Side-chain variants of a minibinder against an NADH:ubiquinone oxidoreductase subunit

The target was the NADH:ubiquinone oxidoreductase 30kDa subunit domain-containing protein from Nitrososphaerota, represented by this sequence: MTWERLRKIIDDVKEKFGEDLVREVYVEGKIAKIVVKKEFIVEVARYLRDTHGFDHVKGVTGVDLSRLREGGGPYIEVLYHLGSLEDQELNDVILNISVLLDIENPTVSSLYSIWPSVEFHEREVYDMLGVIFNGHPKLERILLPEYWMDIPPLRKEYKVPGRE

The starting design was an 85-residue helical minibinder: GKRKKKLLKELKKIIKKSVKKAAKKYGKLKEEDLEALLDQLEAYAELMAENIDADNEKQVKYAKKLAKYLAHKQYFAYEYAYRFH

Structure prediction before any mutation:
Amino acid sequence: MTWERLRKIIDDVKEKFGEDLVREVYVEGKIAKIVVKKEFIVEVARYLRDTHGFDHVKGVTGVDLSRLREGGGPYIEVLYHLGSLEDQELNDVILNISVLLDIENPTVSSLYSIWPSVEFHEREVYDMLGVIFNGHPKLERILLPEYWMDIPPLRKEYKVPGRE
Amino acid sequence: GKRKKKLLKELKKIIKKSVKKAAKKYGKLKEEDLEALLDQLEAYAELMAENIDADNEKQVKYAKKLAKYLAHKQYFAYEYAYRFH
Repeated sequence: MTWERLRKIIDDVKEKFGEDLVREVYVEGKIAKIVVKKEFIVEVARYLRDTHGFDHVKGVTGVDLSRLREGGGPYIEVLYHLGSLEDQELNDVILNISVLLDIENPTVSSLYSIWPSVEFHEREVYDMLGVIFNGHPKLERILLPEYWMDIPPLRKEYKVPGRE
Repeated sequence: GKRKKKLLKELKKIIKKSVKKAAKKYGKLKEEDLEALLDQLEAYAELMAENIDADNEKQVKYAKKLAKYLAHKQYFAYEYAYRFH
């Protein structure tokens, strides 16, 4: 029952936006993942909130894909782990929406306007991976001390500060 | 020095323990992804041990909390990144 609804949601999003903008990665039981072109992430997020009841973000995670052995490429991936507090059929569902950002220019629109609860989560990704969230109300460091350097510490190229 | 080496050992132990807990919660990673994750987190531990004053209890406590937090968060991220490759 719940997996059928998730399957239908993913099929609807793909039809609404087209497979050029939204790529299905997997749908497995109560978990699914799609990749969205970064220029359309706000529109897709709004559609998921308004049409399919994803009213909650469980977390936001960044990954330096260049550290993966196979198929990663030169990207930072930002994943939004969506759920619903109001819809009982979506209670244990996680819909992951992700964007791939050029590691040399990891910038994307903030989803704060869709889900204000991402405020802290997006700051964590900025802090750890240097992703810039345009439109974020206060994109400042949270987890790392101010003396931590110009290369974000979860990036592949990070070097120990003060070492030549 | 001696206190930096002790801190590094403690941070690595926290990371390994936290990764084991994350595996129970999120599922097992493939070996190559787990190795990449551990290399990344251990490089972090080295960075913290080099740049934190090991005699400053506040900084040491912060480094330990950060190591635990990052191990869980990055494990979750690697699980989802691997599954679409």

The site spanned target strands bearing Tyr26, Ile31, Val63, His81, Ile94 and Asn96, helices bearing Arg67, Glu124 and Met128, and a largely nonpolar set of loop residues between Leu143 and Leu154. All structures and binding outcomes here were predicted from modelled interfaces, and none was measured. Each variant was built on and compared with the best design up to that point, called the baseline.

L66M, in helix 3 of the binder, was predicted to make it bind the target no differently. Neither the starting design nor the variant could be placed reliably on the target, so contacts could not explain the effect of this exchange of nonpolar side chains. The baseline stayed as it was.

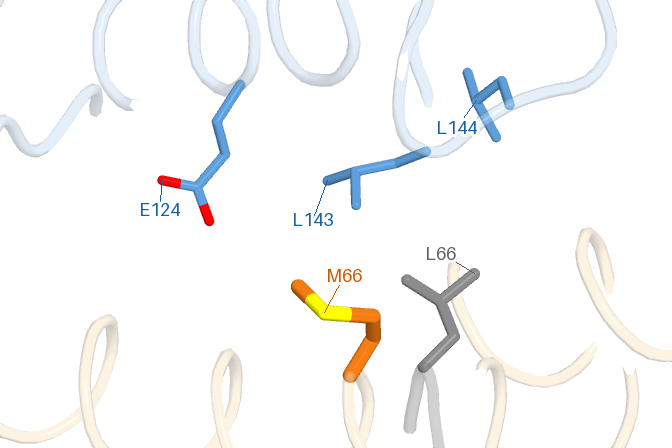
Close-up of L66M, with the old side chain in gray, the new one in orange, and target Glu124, Leu143 and Leu144 in blue. Each close-up shows one of several predicted models, with close polar atoms joined by dashes; the discussion ignores those that don't recur across predictions.

Q59I and Y80Q, placed together in the baseline, seemed inconsequential for predicted binding. One made a helix 3 position nonpolar, and the other replaced a ring on that helix with an amide. The binder's placement remained uncertain, and the pair was not kept.

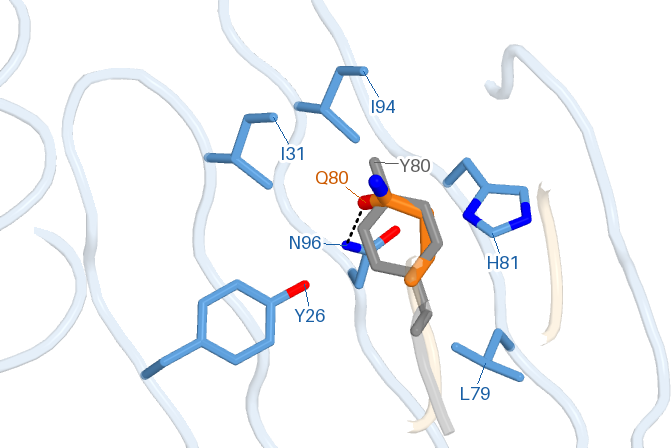
Close-up of Y80Q with target Tyr26, Ile31, His81, Ile94 and Asn96.

The model indicated that I52L with Q59I neither strengthened nor weakened the interface. Leucine altered only the branching at binder loop position 52. There was still no dependable pose from which to read contacts, and the starting design remained the baseline.

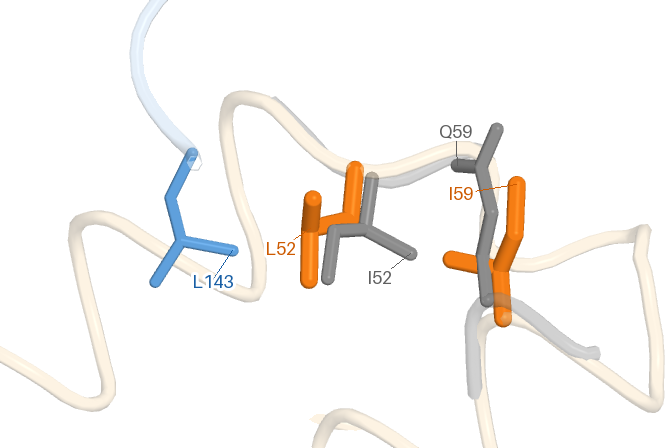
Q59I and I52L with target Leu143, the earlier binder laid onto the variant's pose.

With Y44F and I52F, predicted binding went up sharply. The binder now took a defined position, in which its Phe44, on helix 2, lay against target Leu144, Trp148, Pro153 and Leu154, and its Phe52 met target Pro145 and Trp148. Removing a hydroxyl may have made the first ring easier to bury, while the second offered a broad face to proline and tryptophan. Their contributions could not be separated, and both were carried forward.

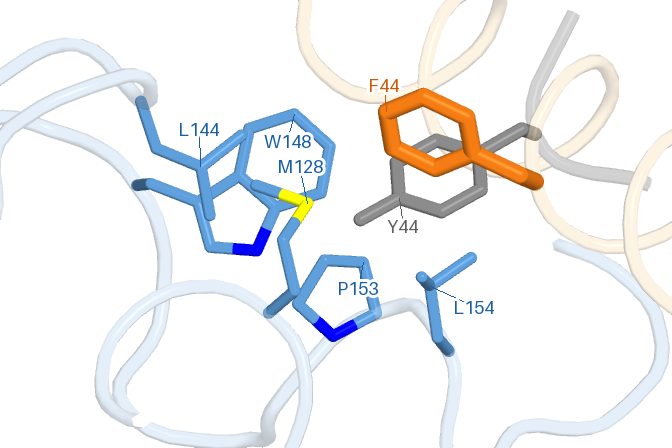
Close-up of Y44F with target Met128, Leu144, Trp148, Pro153 and Leu154.

Q59V was predicted to make the binder bind worse. Binder Gln59 had formed a hydrogen bond with target Tyr147, which a valine side chain cannot make, and the variant no longer had a reliable pose. That bond may have helped position the binder, which would also explain why isoleucine had shown no cost when there was no defined pose to lose. Gln59 was retained.

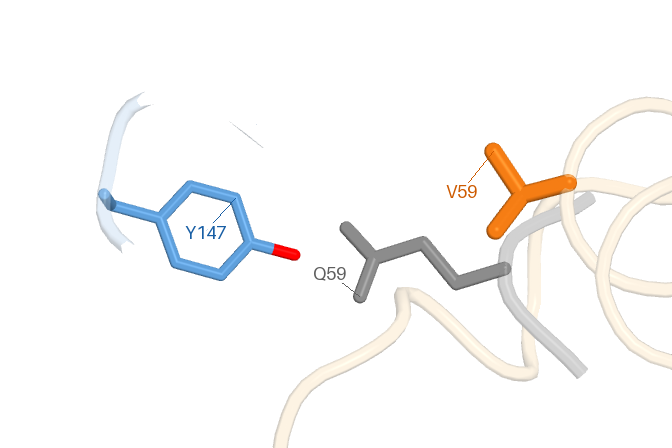
Close-up of Q59V with target Tyr147.

M48W and N51Y, introduced into the baseline together, appeared strongly unfavorable to predicted binding. Binder Met48 had only grazed target Trp148, and binder Asn51 had rested against the same ring. With both enlarged, the complex became poorly defined. Crowding around Trp148 was a plausible cause, although neither change could be blamed alone. Both were discarded.

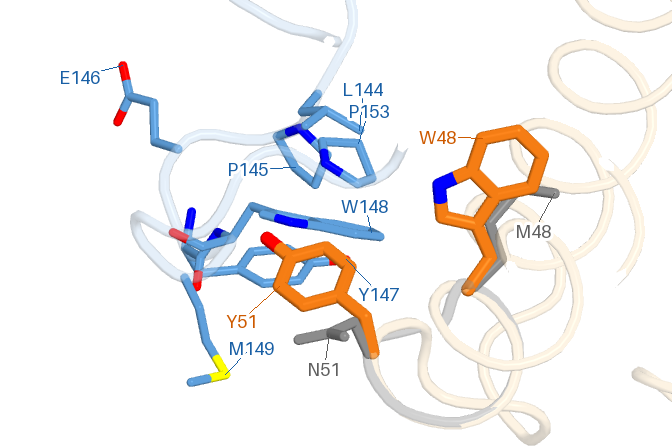
N51Y and M48W with target Pro145, Tyr147, Trp148, Met149 and Pro153, the variant laid onto the earlier design's pose.

According to the model, Y82F greatly strengthened the interface. Binder Tyr82 had touched target Val63, whereas Phe82 also reached Leu65 and Leu68. Nearby, binder Tyr80 gained contact with target Ile94, and binder Arg83 with target Ile31. The hydroxyl had probably been a poor match for this aliphatic patch, and its removal may have let the end of helix 3 settle closer. This variant became the baseline.

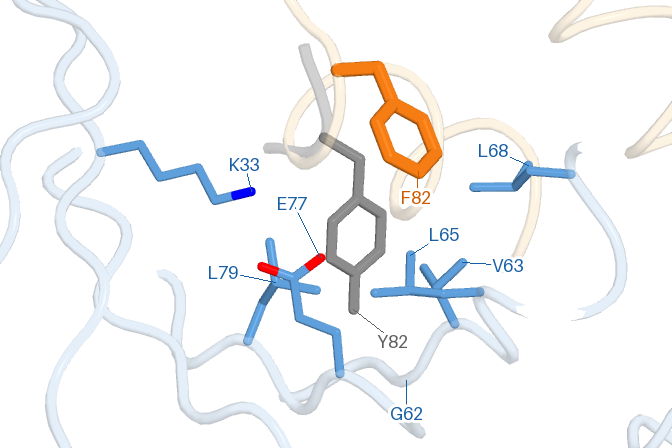
Close-up of Y82F with target Val63, Leu65, Leu68 and Leu79.

With Y80Q alone, computed binding went up. Binder Tyr80 had lain against target Ile31, Ile94 and Asn96. Gln80 instead met target His81 and Asn96, hydrogen-bonded to the latter, and kept the backbone hydrogen bond to target Tyr26. Binder Phe76 took up contact with Ile94. A slimmer, more flexible side chain apparently suited these strands, a benefit not seen earlier, when the change accompanied Q59I in a binder with no settled pose. Gln80 was carried forward.

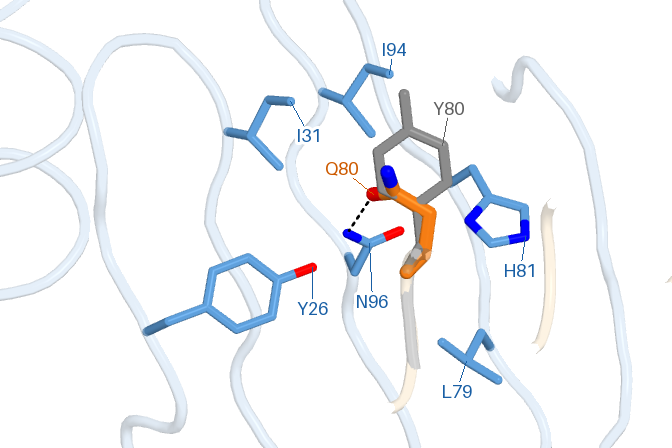
Close-up of Y80Q with target Tyr26, Ile31, Leu79, His81, Ile94 and Asn96.

L47F combined with Q80Y was predicted to make the design bind far worse. Binder Leu47 had contacted target Trp148 and Pro153, but Phe47 found no consistent partner, and the restored Tyr80 gave up the hydrogen bond to target Asn96. Binder Met48, Phe52 and Gln59 also lost their respective contacts with target Trp148, Pro145 and Tyr147. The pair thus undid a favorable change and seemed to loosen the hold on the target loop. Neither was kept.

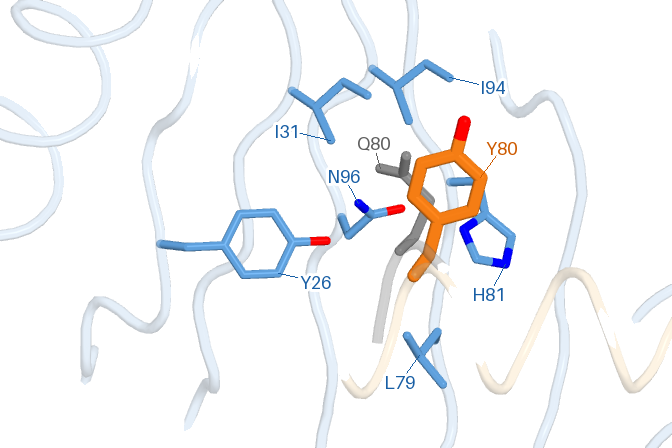
Close-up of Q80Y with target Tyr26, Ile31, His81, Ile94 and Asn96.

R83Y, when placed in the baseline, seemed unfavorable to modelled binding. Arg83, in the binder's terminal loop, had lain along target Tyr26 and Ile31. Tyrosine kept Tyr26 but traded Ile31 for Glu28, while neighboring binder Phe84 lost both Tyr26 and Glu28. The new ring may simply have displaced its neighbor from a surface already covered. Arg83 stayed.

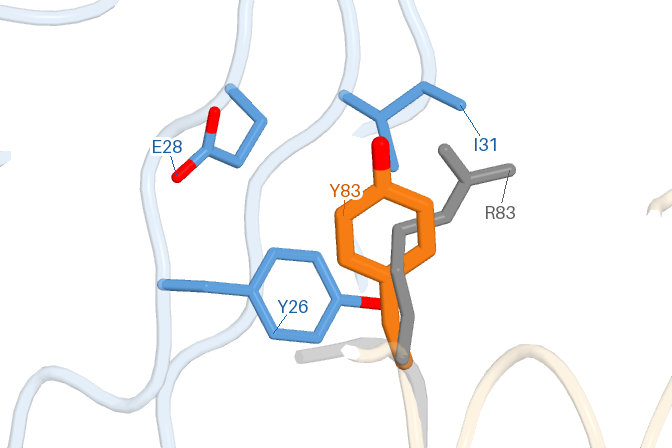
Close-up of R83Y with target Tyr26, Glu28 and Ile31.

The model indicated that L47F alone weakened the interface. The leucine's contacts with target Trp148 and Pro153 again disappeared, and the ring made no lasting ones. Binder Gln40 lost its packing and hydrogen bond with target Leu154, and binder Phe44 lost Pro153. New contacts from binder Phe44 to target Met128 and from binder Tyr62 to target Leu143 did not compensate. The ring probably fitted poorly where leucine had sat, and it was rejected.

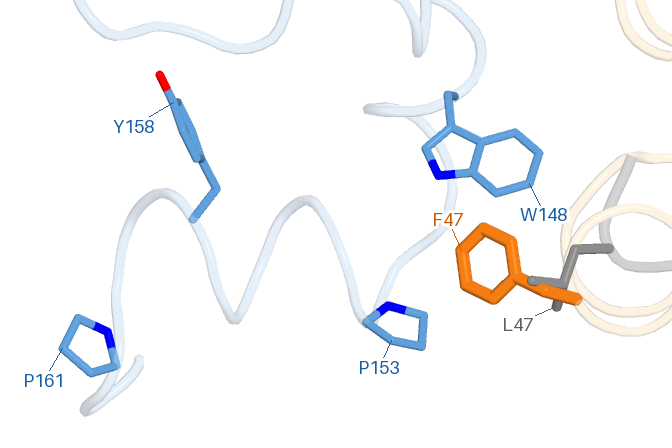
Close-up of L47F with target Trp148, Pro153, Tyr158 and Pro161.

With Q80M, predicted binding stayed about level. Methionine kept the backbone hydrogen bond to target Tyr26 and the contacts with His81 and Asn96, added Ile31 and Ile94, and lost the hydrogen bond to Asn96. That bond therefore appeared replaceable by nonpolar packing, suggesting that the advantage over tyrosine lay at least partly in a narrow, flexible shape. The baseline kept Gln80.

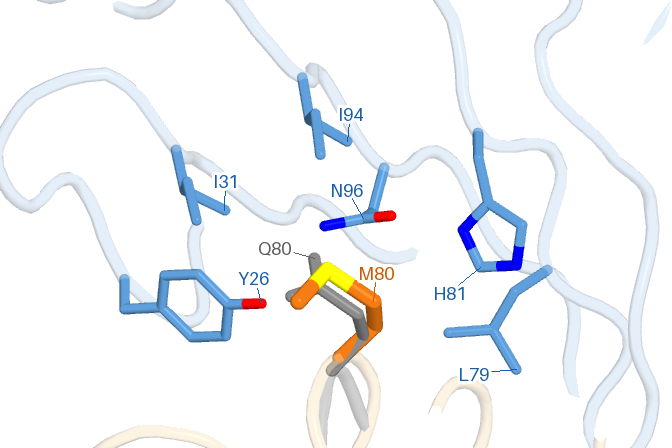
Close-up of Q80M with target Tyr26, Ile31, His81, Ile94 and Asn96.

L47Y together with Q80Y was computed to make the binder bind much worse. Binder Tyr47 kept target Trp148 and Pro153 and added Leu144 and Tyr158, while Tyr80 added target Ile31 and Ile94 but lost the hydrogen bond to Asn96. Elsewhere, binder Met48 left target Trp148, binder Lys73 lost its hydrogen bond to the backbone of target Val60, and binder Phe76 moved from target Ile94 to Thr61. The larger rings may have gained their contacts at the expense of the surrounding fit. The pair was dropped.

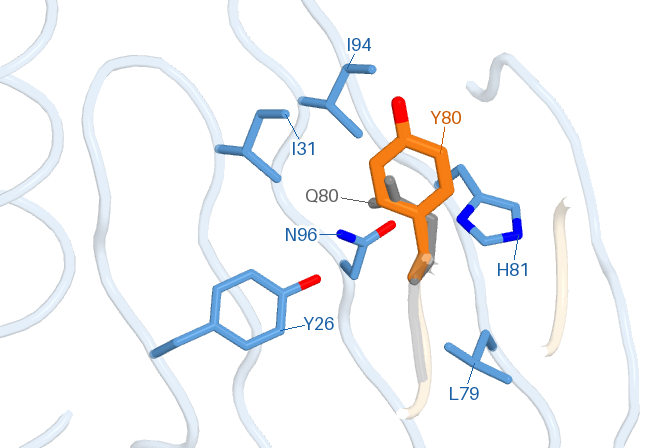
Close-up of Q80Y with target Tyr26, Ile31, Leu79, His81, Ile94 and Asn96.

E46I appeared inconsequential for predicted binding when added to the baseline. Neither glutamate nor isoleucine at this helix 2 position touched the target consistently, which probably explained why removing the charge mattered little. Binder Glu46 was retained.

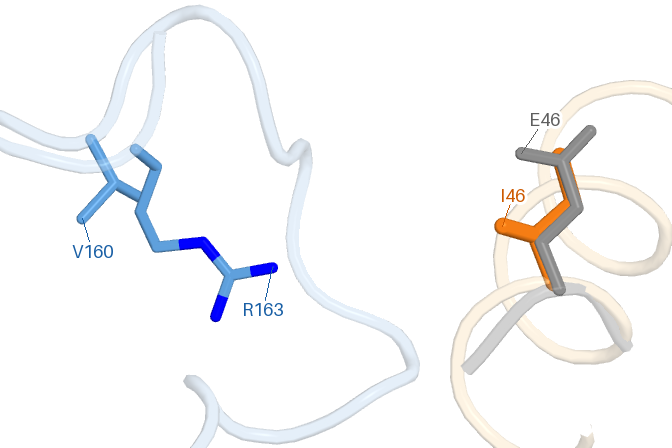
Close-up of E46I with target Val160 and Arg163.

In the model, A43D with L70I strengthened the interface. Binder Ala43 had lacked a stable partner, whereas Asp43 formed a salt bridge with target Arg67. Binder Ile70 kept the leucine's contact with target Met128 and added Leu154. Binder Phe44 also gained Met128, and binder Tyr69 gained target Leu143. Charge pairing, closer nonpolar packing or both could have been responsible, since neither change was tested alone. Both entered the baseline.

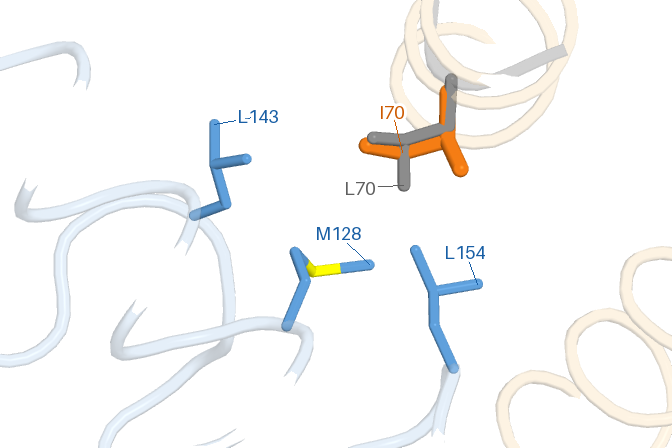
Close-up of L70I with target Met128, Leu143 and Leu154.

With D33Y and R83F, predicted binding held roughly steady. Binder Tyr33 rested on target Leu68, which Asp33 had only brushed, and Phe83 kept target Tyr26 while exchanging Ile31 for Glu28. Binder Gln80 gained target Ile94, and binder Glu32 no longer sat near the like-charged target Glu70. However, binder Lys73 lost its hydrogen bond to target Val60, and binder Phe84 lost Tyr26. Gains and losses may have cancelled, and the baseline was unchanged.

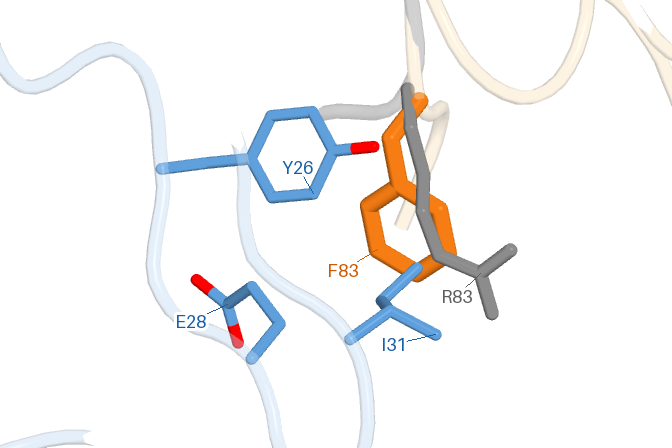
Close-up of R83F with target Tyr26, Glu28 and Ile31.

The best design of the series carried A43D, Y44F, I52F, L70I, Y80Q and Y82F, and was predicted to bind far better than the start, with a well-defined interface: GKRKKKLLKELKKIIKKSVKKAAKKYGKLKEEDLEALLDQLEDFAELMAENFDADNEKQVKYAKKLAKYIAHKQYFAYEQAFRFH

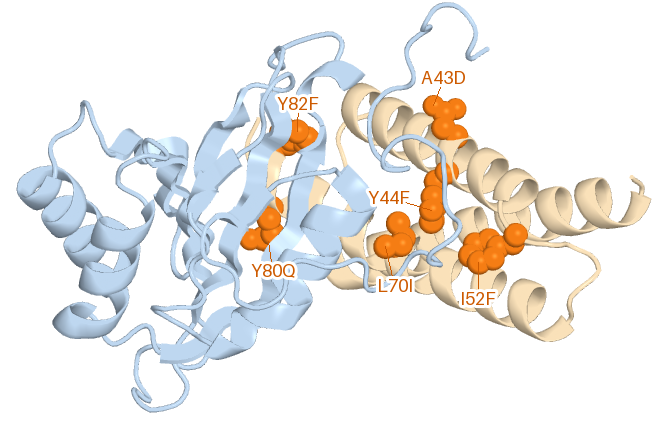
The whole final complex, with the target in pale blue, the binder in pale orange, and side chains that differ from the start as orange spheres.

Overall, the predictions favored a binder that covered two nonpolar regions of this target with phenylalanine. Binder Phe44 and Phe52, assessed only as a pair, covered the target loop around Trp148, and binder Phe82 covered target Val63, Leu65 and Leu68. Leucine was preferred at binder position 47, and a slender glutamine or methionine at position 80. Binder Asp43, facing target Arg67, and Ile70, against target Met128 and Leu154, were favored jointly. Glutamine was preferred to valine at position 59, beside target Tyr147, and arginine to tyrosine at position 83. Binder Gln40, Tyr62, Tyr69, Lys73 and Gln74 supplied further polar contacts to the target backbone or Glu124, but were never varied.

The predictions argued against a hydroxyl on the ring at binder position 82, aromatic side chains at 47 or 80, and bulky rings placed together at 48 and 51. They favored side chains that fitted their own patch of the target while leaving their neighbors' contacts in place.